The site posed a problem of mixed chemistry: acidic and basic side chains lay among small hydrophobic ones, across strands, helices and glycine-containing loops. A binder had to cover the nonpolar surface without burying charges unpaired. The target was a bacterial repeat protein of the TIGR04076 family, possibly a single domain of it, and the binder was a nanobody, numbered sequentially along its chain.

Target: MKKKNVTIILRERRGACACHRGHQVGDRFDYASERGKLCPLAMHVAFPYIDIIRYGGEAPRVRDGRILFSCPDPDVLNIFELVPEEQPDDQE

Starting nanobody: QVQLVESGGGLVQSGDSLRLSCTASGRTSGINIMGWYRQAPGKRRELVADISSEGNPFYADSVKGRFTISRDNTKDTVYLQMNSLKPEDTAVYYCNARDNKKYLQYWGKGTQVTVSS

Modelled complex:
């Protein structure tokens, strides 16, 4: 298979309120095996970017070489990074 | 291929400092992010800090204010200065390097840091 896996890393919380899912800065999620553990709202935002990466599309550069997105909760504003995996995700 | 070699781990007491270093060798020209993760027994590997080739650092909340990451691009080396160490900092620390244009990620073998109370 040619699809890549993606690791999702919570890098920063910019909002004043704690994440209701309890996500902490530094948490990581393996998309192929752990996508159900990520907040559904964050996953909804992440999916188009993850799909581009998994099918070998050019990942959007959002800041300083890092692929970033934010959760949509305006009080929380978790900032996540997407880290593409080296190996095909059929190993997951 | 890129190989990462960590050094600087050890056994220290609570309140002590350690400095980790990691040198990348091989095809390093595309590496744009270097950093450190850690994994305690029975726990998941977690991001500690990373730093871009432009020198912009990021820190997990648990280490912010105590740890400082820096990078020497001429030596392809990243450093982690760990001050005010606590027993909960005990873990194997792994160097990580990324080439996000080629979707490549490299890991070191890890260096043990143990902080006794």
């Amino acid at each position: 298979m040619k699809k890549k896996n993606v690791t999702i890393i919570l890098r920063e919380r910019r909002g004043a309120c704690a994440c209701h899912r309890g996500h902490q800065v530094g948490d990581r999620f393996d998309y192929a095996s752990e996508r159900g553990k990520l907040c559904p709202l964050a996953m909804h935002v992440a999916f188009p970017y993850i799909d581009i990466i998994r099918y070998g599309g050019e990942a959007p550069r959002v800041r300083d070489g890092r692929i970033l997105f934010s959760c949509p909760d305006p009080d929380v504003l978790n900032i996540f990074e997407l880290v593409p995996e080296e190996q095909p995700d059929d190993q997951e | 291929q890129v190989q990462l070699v960590e050094s600087g781990g050890g056994l220290v007491q609570s309140g002590d400092s350690l400095r980790l270093s990691c040198t990348a060798s091989g095809r390093t020209s595309g590496i744009n992010i270097m950093g450190w993760y850690r994994q305690a027994p029975g726990k998941r590997r977690e991001l500690v800090a990373d730093i871009s080739s432009e020198g912009n650092p990021f820190y997990a909340d648990s280490v912010k204010g105590r740890f400082t990451i820096s990078r020497d691009n001429t030596k392809d080396t990243v450093y982690l200065q760990m001050n005010s160490l606590k027993p909960e900092d005990t873990a194997v620390y792994y160097c990580n390097a990324r080439d996000n244009k080629k979707y490549l990620q490299y890991w070191g073998k890890g260096t043990q840091v143990t902080v006794s109370s």

Nothing was measured: the structures were predicted, and each effect on binding reflects how a model judged the interface.

## Mutant 1: I33P/R98Y

The starting nanobody could not be placed reliably on the target, so I33 in CDR1 and R98 in CDR3 had no assignable partners. Compared with this parent sequence, I33P/R98Y produced looser predicted binding and was dropped. The mutant's placement was also uncertain, leaving no structural explanation.

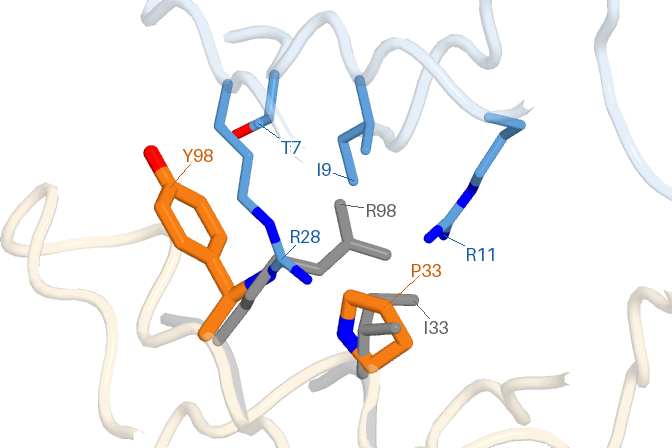
I33P/R98Y near target I9, R11 and R28, with the old binder overlaid on the new pose, old side chains gray, new ones orange and target residues blue. Dashes in these pictures mark polar contacts in a single prediction; some don't hold up in repeat predictions, and the text doesn't count them.

## Mutant 2: D50Y

D50Y replaced a CDR2 carboxylate, its partners unknown, with a phenol ring. In a word, the prediction was worse. No dependable pose emerged to explain it, and the aspartate stayed.

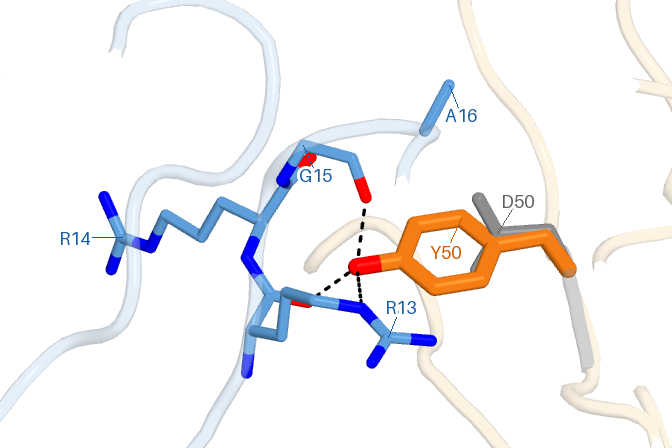
D50Y near target R13, R14 and G15, with the old binder overlaid on the new pose.

## Mutant 3: I33N

I33N made a hydrophobic CDR1 position polar. The model suggested lower affinity than before, again without settling on a geometry, and isoleucine was retained.

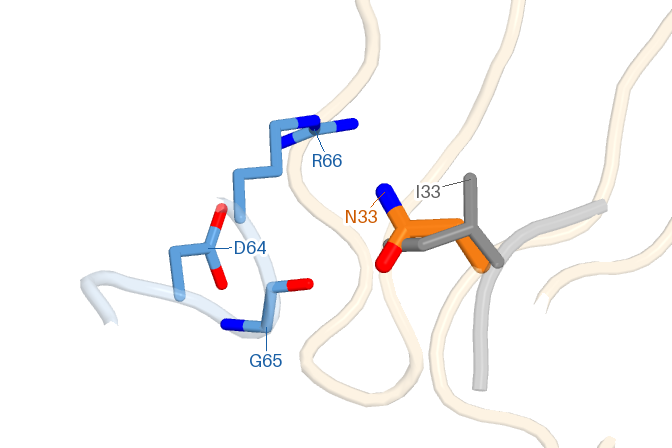
I33N near target D64, G65 and R66.

## Mutant 4: L104Y/Q105E

L104Y/Q105E put an aromatic ring and a negative charge at the end of CDR3, where contacts were undefined. Predicted association seemed to deteriorate. The complex remained too uncertain to interpret, and neither mutation was kept.

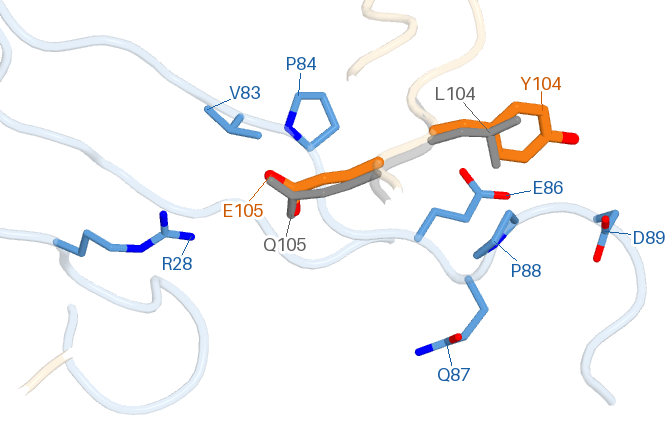
L104Y/Q105E near target V83, P84 and E86.

## Mutant 5: S52V

S52V exchanged a small CDR2 hydroxyl side chain for a branched hydrocarbon. Against the parent sequence, it gave looser computed binding and was discarded. There were still no trustworthy contacts to inspect.

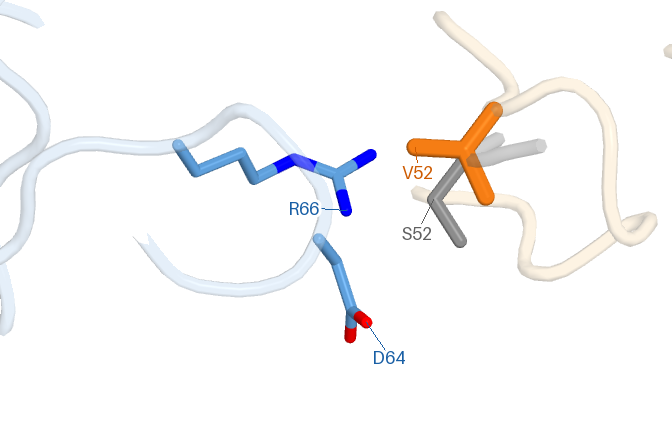
S52V near target D64 and R66.

## Mutant 6: K101W/Q105N

K101W/Q105N swapped a lysine for an indole and shortened an amide, at CDR3 positions with no established partners. The computed verdict was better, and this became the parent sequence.

The nanobody now adopted a credible pose, with W101 against target V62 and N105 hydrogen-bonded to target E85. Covering a valine with a broad ring and adding a directional bond could both have helped, but this mutant could not apportion the credit.

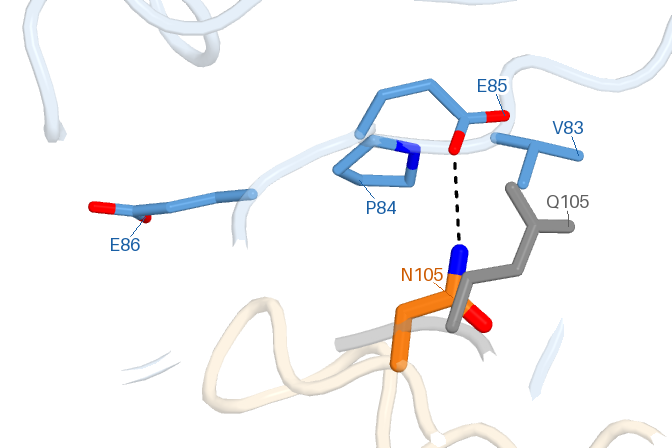
Q105N near target P84, E85 and E86.

## Mutant 7: N32S/R98P

N32S/R98P altered CDR1 and CDR3. N32 had rested on target G65, while R98 had formed a salt bridge with target E81 and touched V83, close to the target's like-charged R11 and R66. The model put affinity far lower, and the pair was rejected. The defined pose vanished, plausibly because proline removed the ion pair and constrained the backbone, though N32S may have contributed.

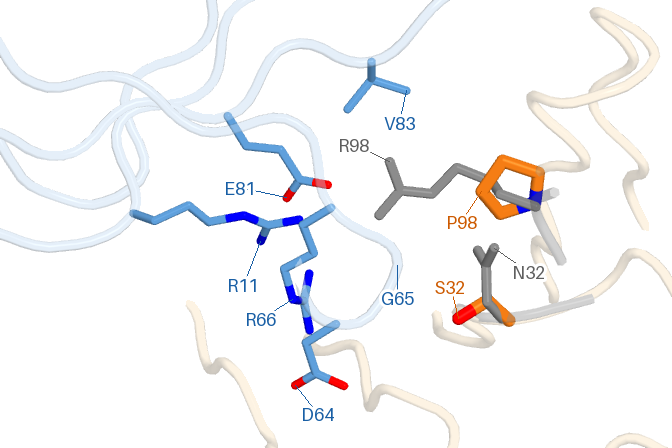
N32S/R98P overlaid on the earlier pose, near target G65, E81 and V83.

## Mutant 8: S53R/F58M

S53R/F58M changed two CDR2 residues: S53 had no persistent partner, and F58 lay against target R11 and R66. Modelled association seemed to improve, and both mutations were carried forward.

R53 found no lasting contact either, while M58 covered the same arginines. The backbone of binder D50 gained a hydrogen bond to target R66, and binder S52 settled against target D64. Flexible methionine may have let CDR2 seat more closely, but its effect was not isolated.

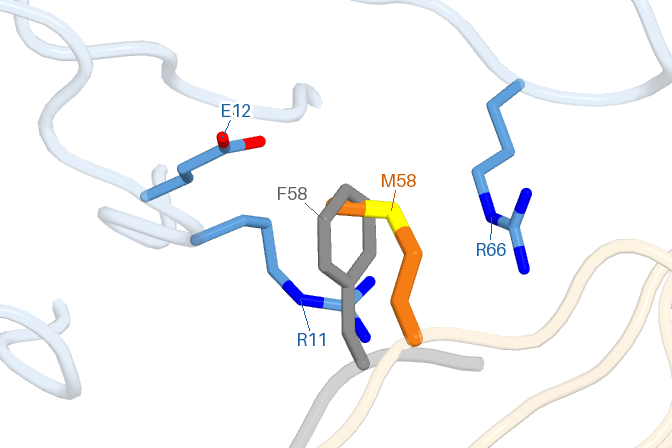
F58M near target R11, E12 and R66.

## Mutant 9: M58F/Y103F

M58F/Y103F restored phenylalanine beside target R11 and R66 and removed a CDR3 hydroxyl. Y103 had nestled among target K4, I53, G56, A59 and P84, hydrogen-bonding to the backbone of G57 and A59. The pair produced much looser predicted binding than the parent sequence and was dropped.

F103 still had hydrophobic neighbours but made neither bond. F58 touched only target R11, and binder D50 lost its backbone bond to target R66. I suspect the missing hydroxyl mattered, although the reversion could share the blame.

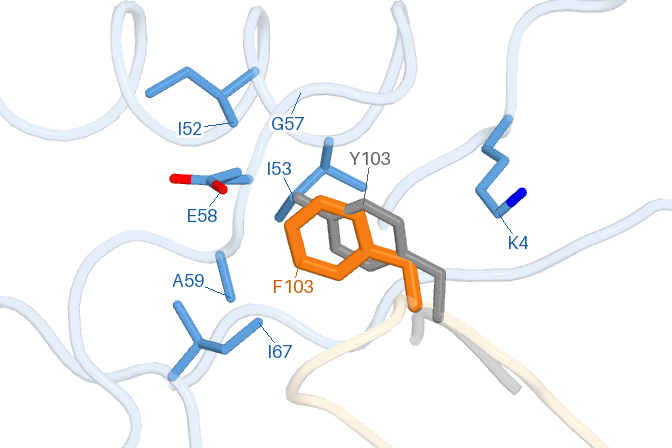
Y103F near target K4, I53, G57 and A59.

## Mutant 10: D50E/W101I

D50E/W101I lengthened the aspartate that had bridged target R11 and R66, near target E81, and shrank the residue covering target V62. The prediction, in short, was far worse, and neither was kept. No reliable pose survived. An extra methylene may have misplaced the carboxylate, or isoleucine may have lacked the indole's reach.

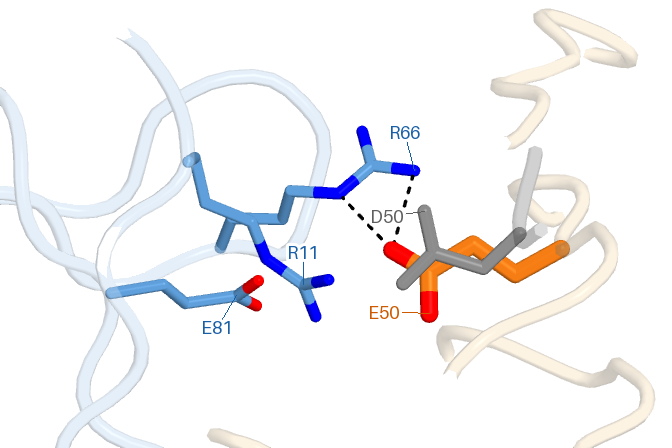
D50E near target R11, R66 and E81.

## Mutant 11: N100R

N100R replaced a CDR3 amide that had hydrogen-bonded to the backbone of target G65. The model suggested much lower affinity, so asparagine stayed. The binder could no longer be placed with confidence, perhaps because a long cation fitted poorly so near target R66.

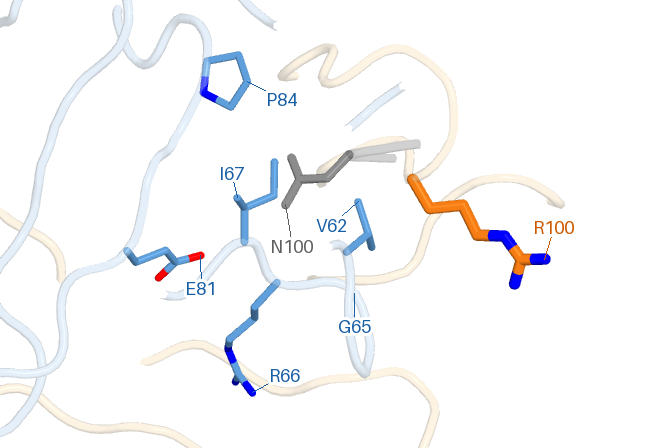
N100R overlaid on the earlier pose, near target G65, R66 and I67.

## Mutant 12: K102R

K102R conserved the charge of a CDR3 residue with no consistent target contact. Predicted association appeared to strengthen, and the mutant became the parent sequence. R102 likewise had no regular partner, though binder N105 now packed against target E85. An indirect effect on the loop is possible, but the contacts did not explain the gain.

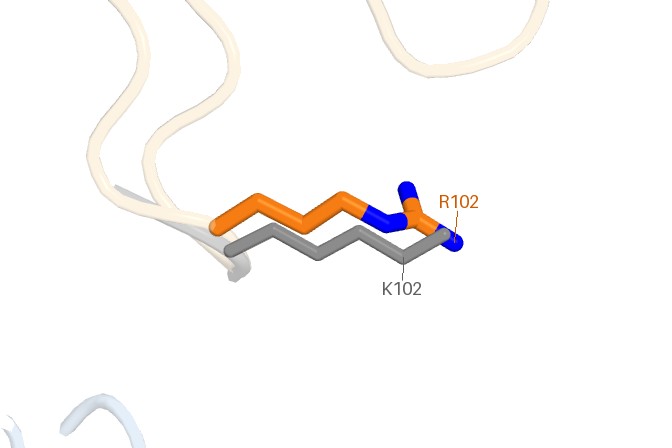
K102R, with no target residue close enough to draw.

## Mutant 13: E54Y

E54Y neutralized a CDR2 glutamate that had lain against target D64 despite their shared charge. Relative to the parent sequence, computed binding was far looser, and the mutation was rejected.

The tyrosine only grazed D64. In the framework, binder Y37 lost target E86 and binder R45 lost its backbone bond to target R28, although L47 gained contact with target I9 and CDR3's N105 a bond to target E85. The bulky ring may have shifted the whole nanobody.

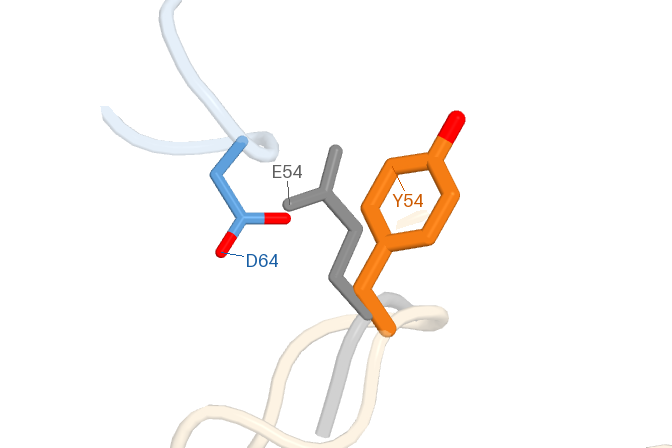
E54Y near target D64.

## Mutant 14: N105Q

N105Q restored the original glutamine where asparagine had touched target E85 and bonded to the backbone of P84 and E85. In a word, the computed result was worse, and N105 remained.

Q105 bonded to target E85 but lost the main-chain bonds, and the framework contacts with target E86 and R28 noted above were again lost. The shorter amide probably matched the distance to the backbone more closely.

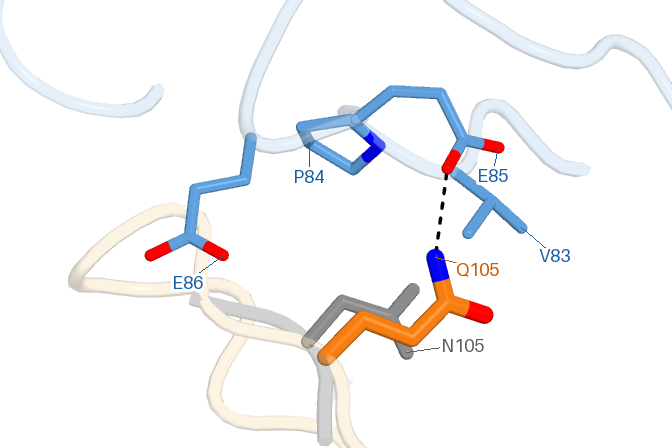
N105Q near target P84, E85 and E86.

## Mutant 15: S52T/N56D

S52T/N56D altered two CDR2 residues that had hydrogen-bonded to target D64; the N56 backbone had also bonded to target R66. The model left affinity far below that of the parent sequence, which was retained. The pose became indeterminate. Aspartate likely set a repelling charge where a donor had been, and threonine's methyl may have added crowding.

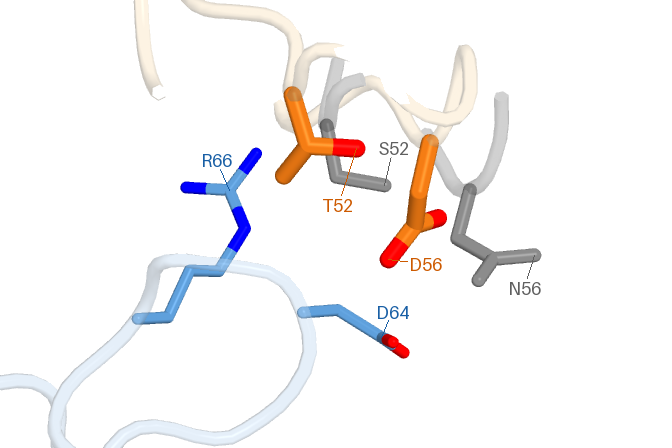
S52T/N56D near target D64 and R66.

## Mutant 16: S29F/W101Y

S29F/W101Y enlarged a CDR1 serine with no stable partner and reduced the ring lying on target V62. Modelled association seemed to weaken, and the pair was dropped. F29 stayed unengaged, while Y101 still touched V62. A smaller ring might cover the valine less well, but the contacts alone gave no explanation.

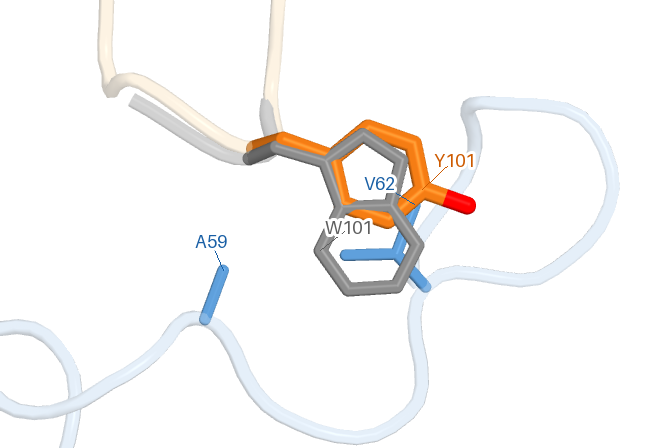
W101Y near target A59 and V62.

## Mutant 17: E54K/Y103N

E54K/Y103N reversed the charge beside target D64 and removed the ring lodged among target K4, I53, A59 and P84. It produced much looser predicted binding than the parent sequence and was discarded.

K54 touched D64 without forming a salt bridge. N103 bonded to target K4 and the backbone of I53 and G57, but most of the tyrosine's packing was gone, and binder Y37 lost target E86. Polar bonds apparently could not replace the ring, though E54K may also have hurt.

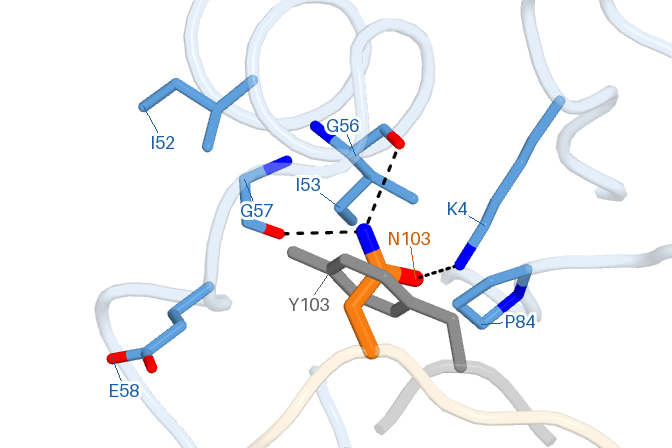
Y103N near target K4, I53 and G57.

## The resulting design

The best design was mutant 12, carrying S53R/F58M/K101W/K102R/Q105N. Its predicted binding was far better than the starting nanobody's, with moderate confidence in the interface.

Final sequence: QVQLVESGGGLVQSGDSLRLSCTASGRTSGINIMGWYRQAPGKRRELVADISREGNPMYADSVKGRFTISRDNTKDTVYLQMNSLKPEDTAVYYCNARDNWRYLNYWGKGTQVTVSS

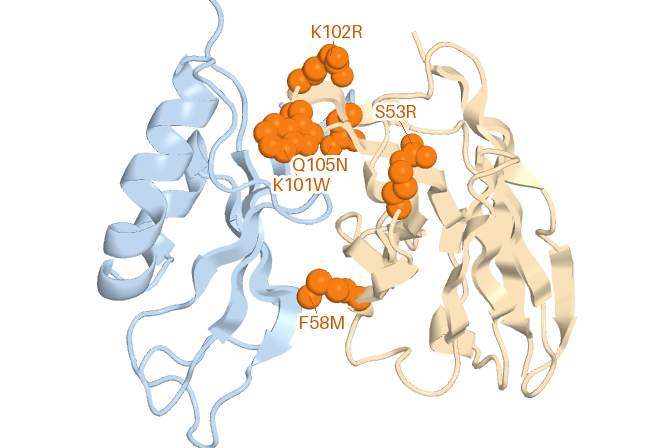
The final complex, with the target pale blue, the binder pale orange and side chains that differ from the start as orange spheres.

## What this target wants

In CDR3, the predictions favored a large aromatic at 101 over target V62 and a tyrosine at 103, supplying both packing and hydrogen bonds to the target backbone. Short amides at 100 and 105 reached the main chain of target G65 and P84–E85, while binder R98 paired with target E81.

In CDR2, they favored aspartate at 50 and methionine at 58 against target R11 and R66, with small hydrogen-bond donors at 52 and 56 facing target D64. Binder R53 and R102 came with predicted gains but had no steady partners.

The predictions argued against lengthening the short polar residues, stripping binder Y103 of its ring or hydroxyl, or adding an acid at 56, although much of that evidence came from paired mutations. They also favored leaving binder E54 alone: both mutants that removed its apparent charge conflict fared far worse.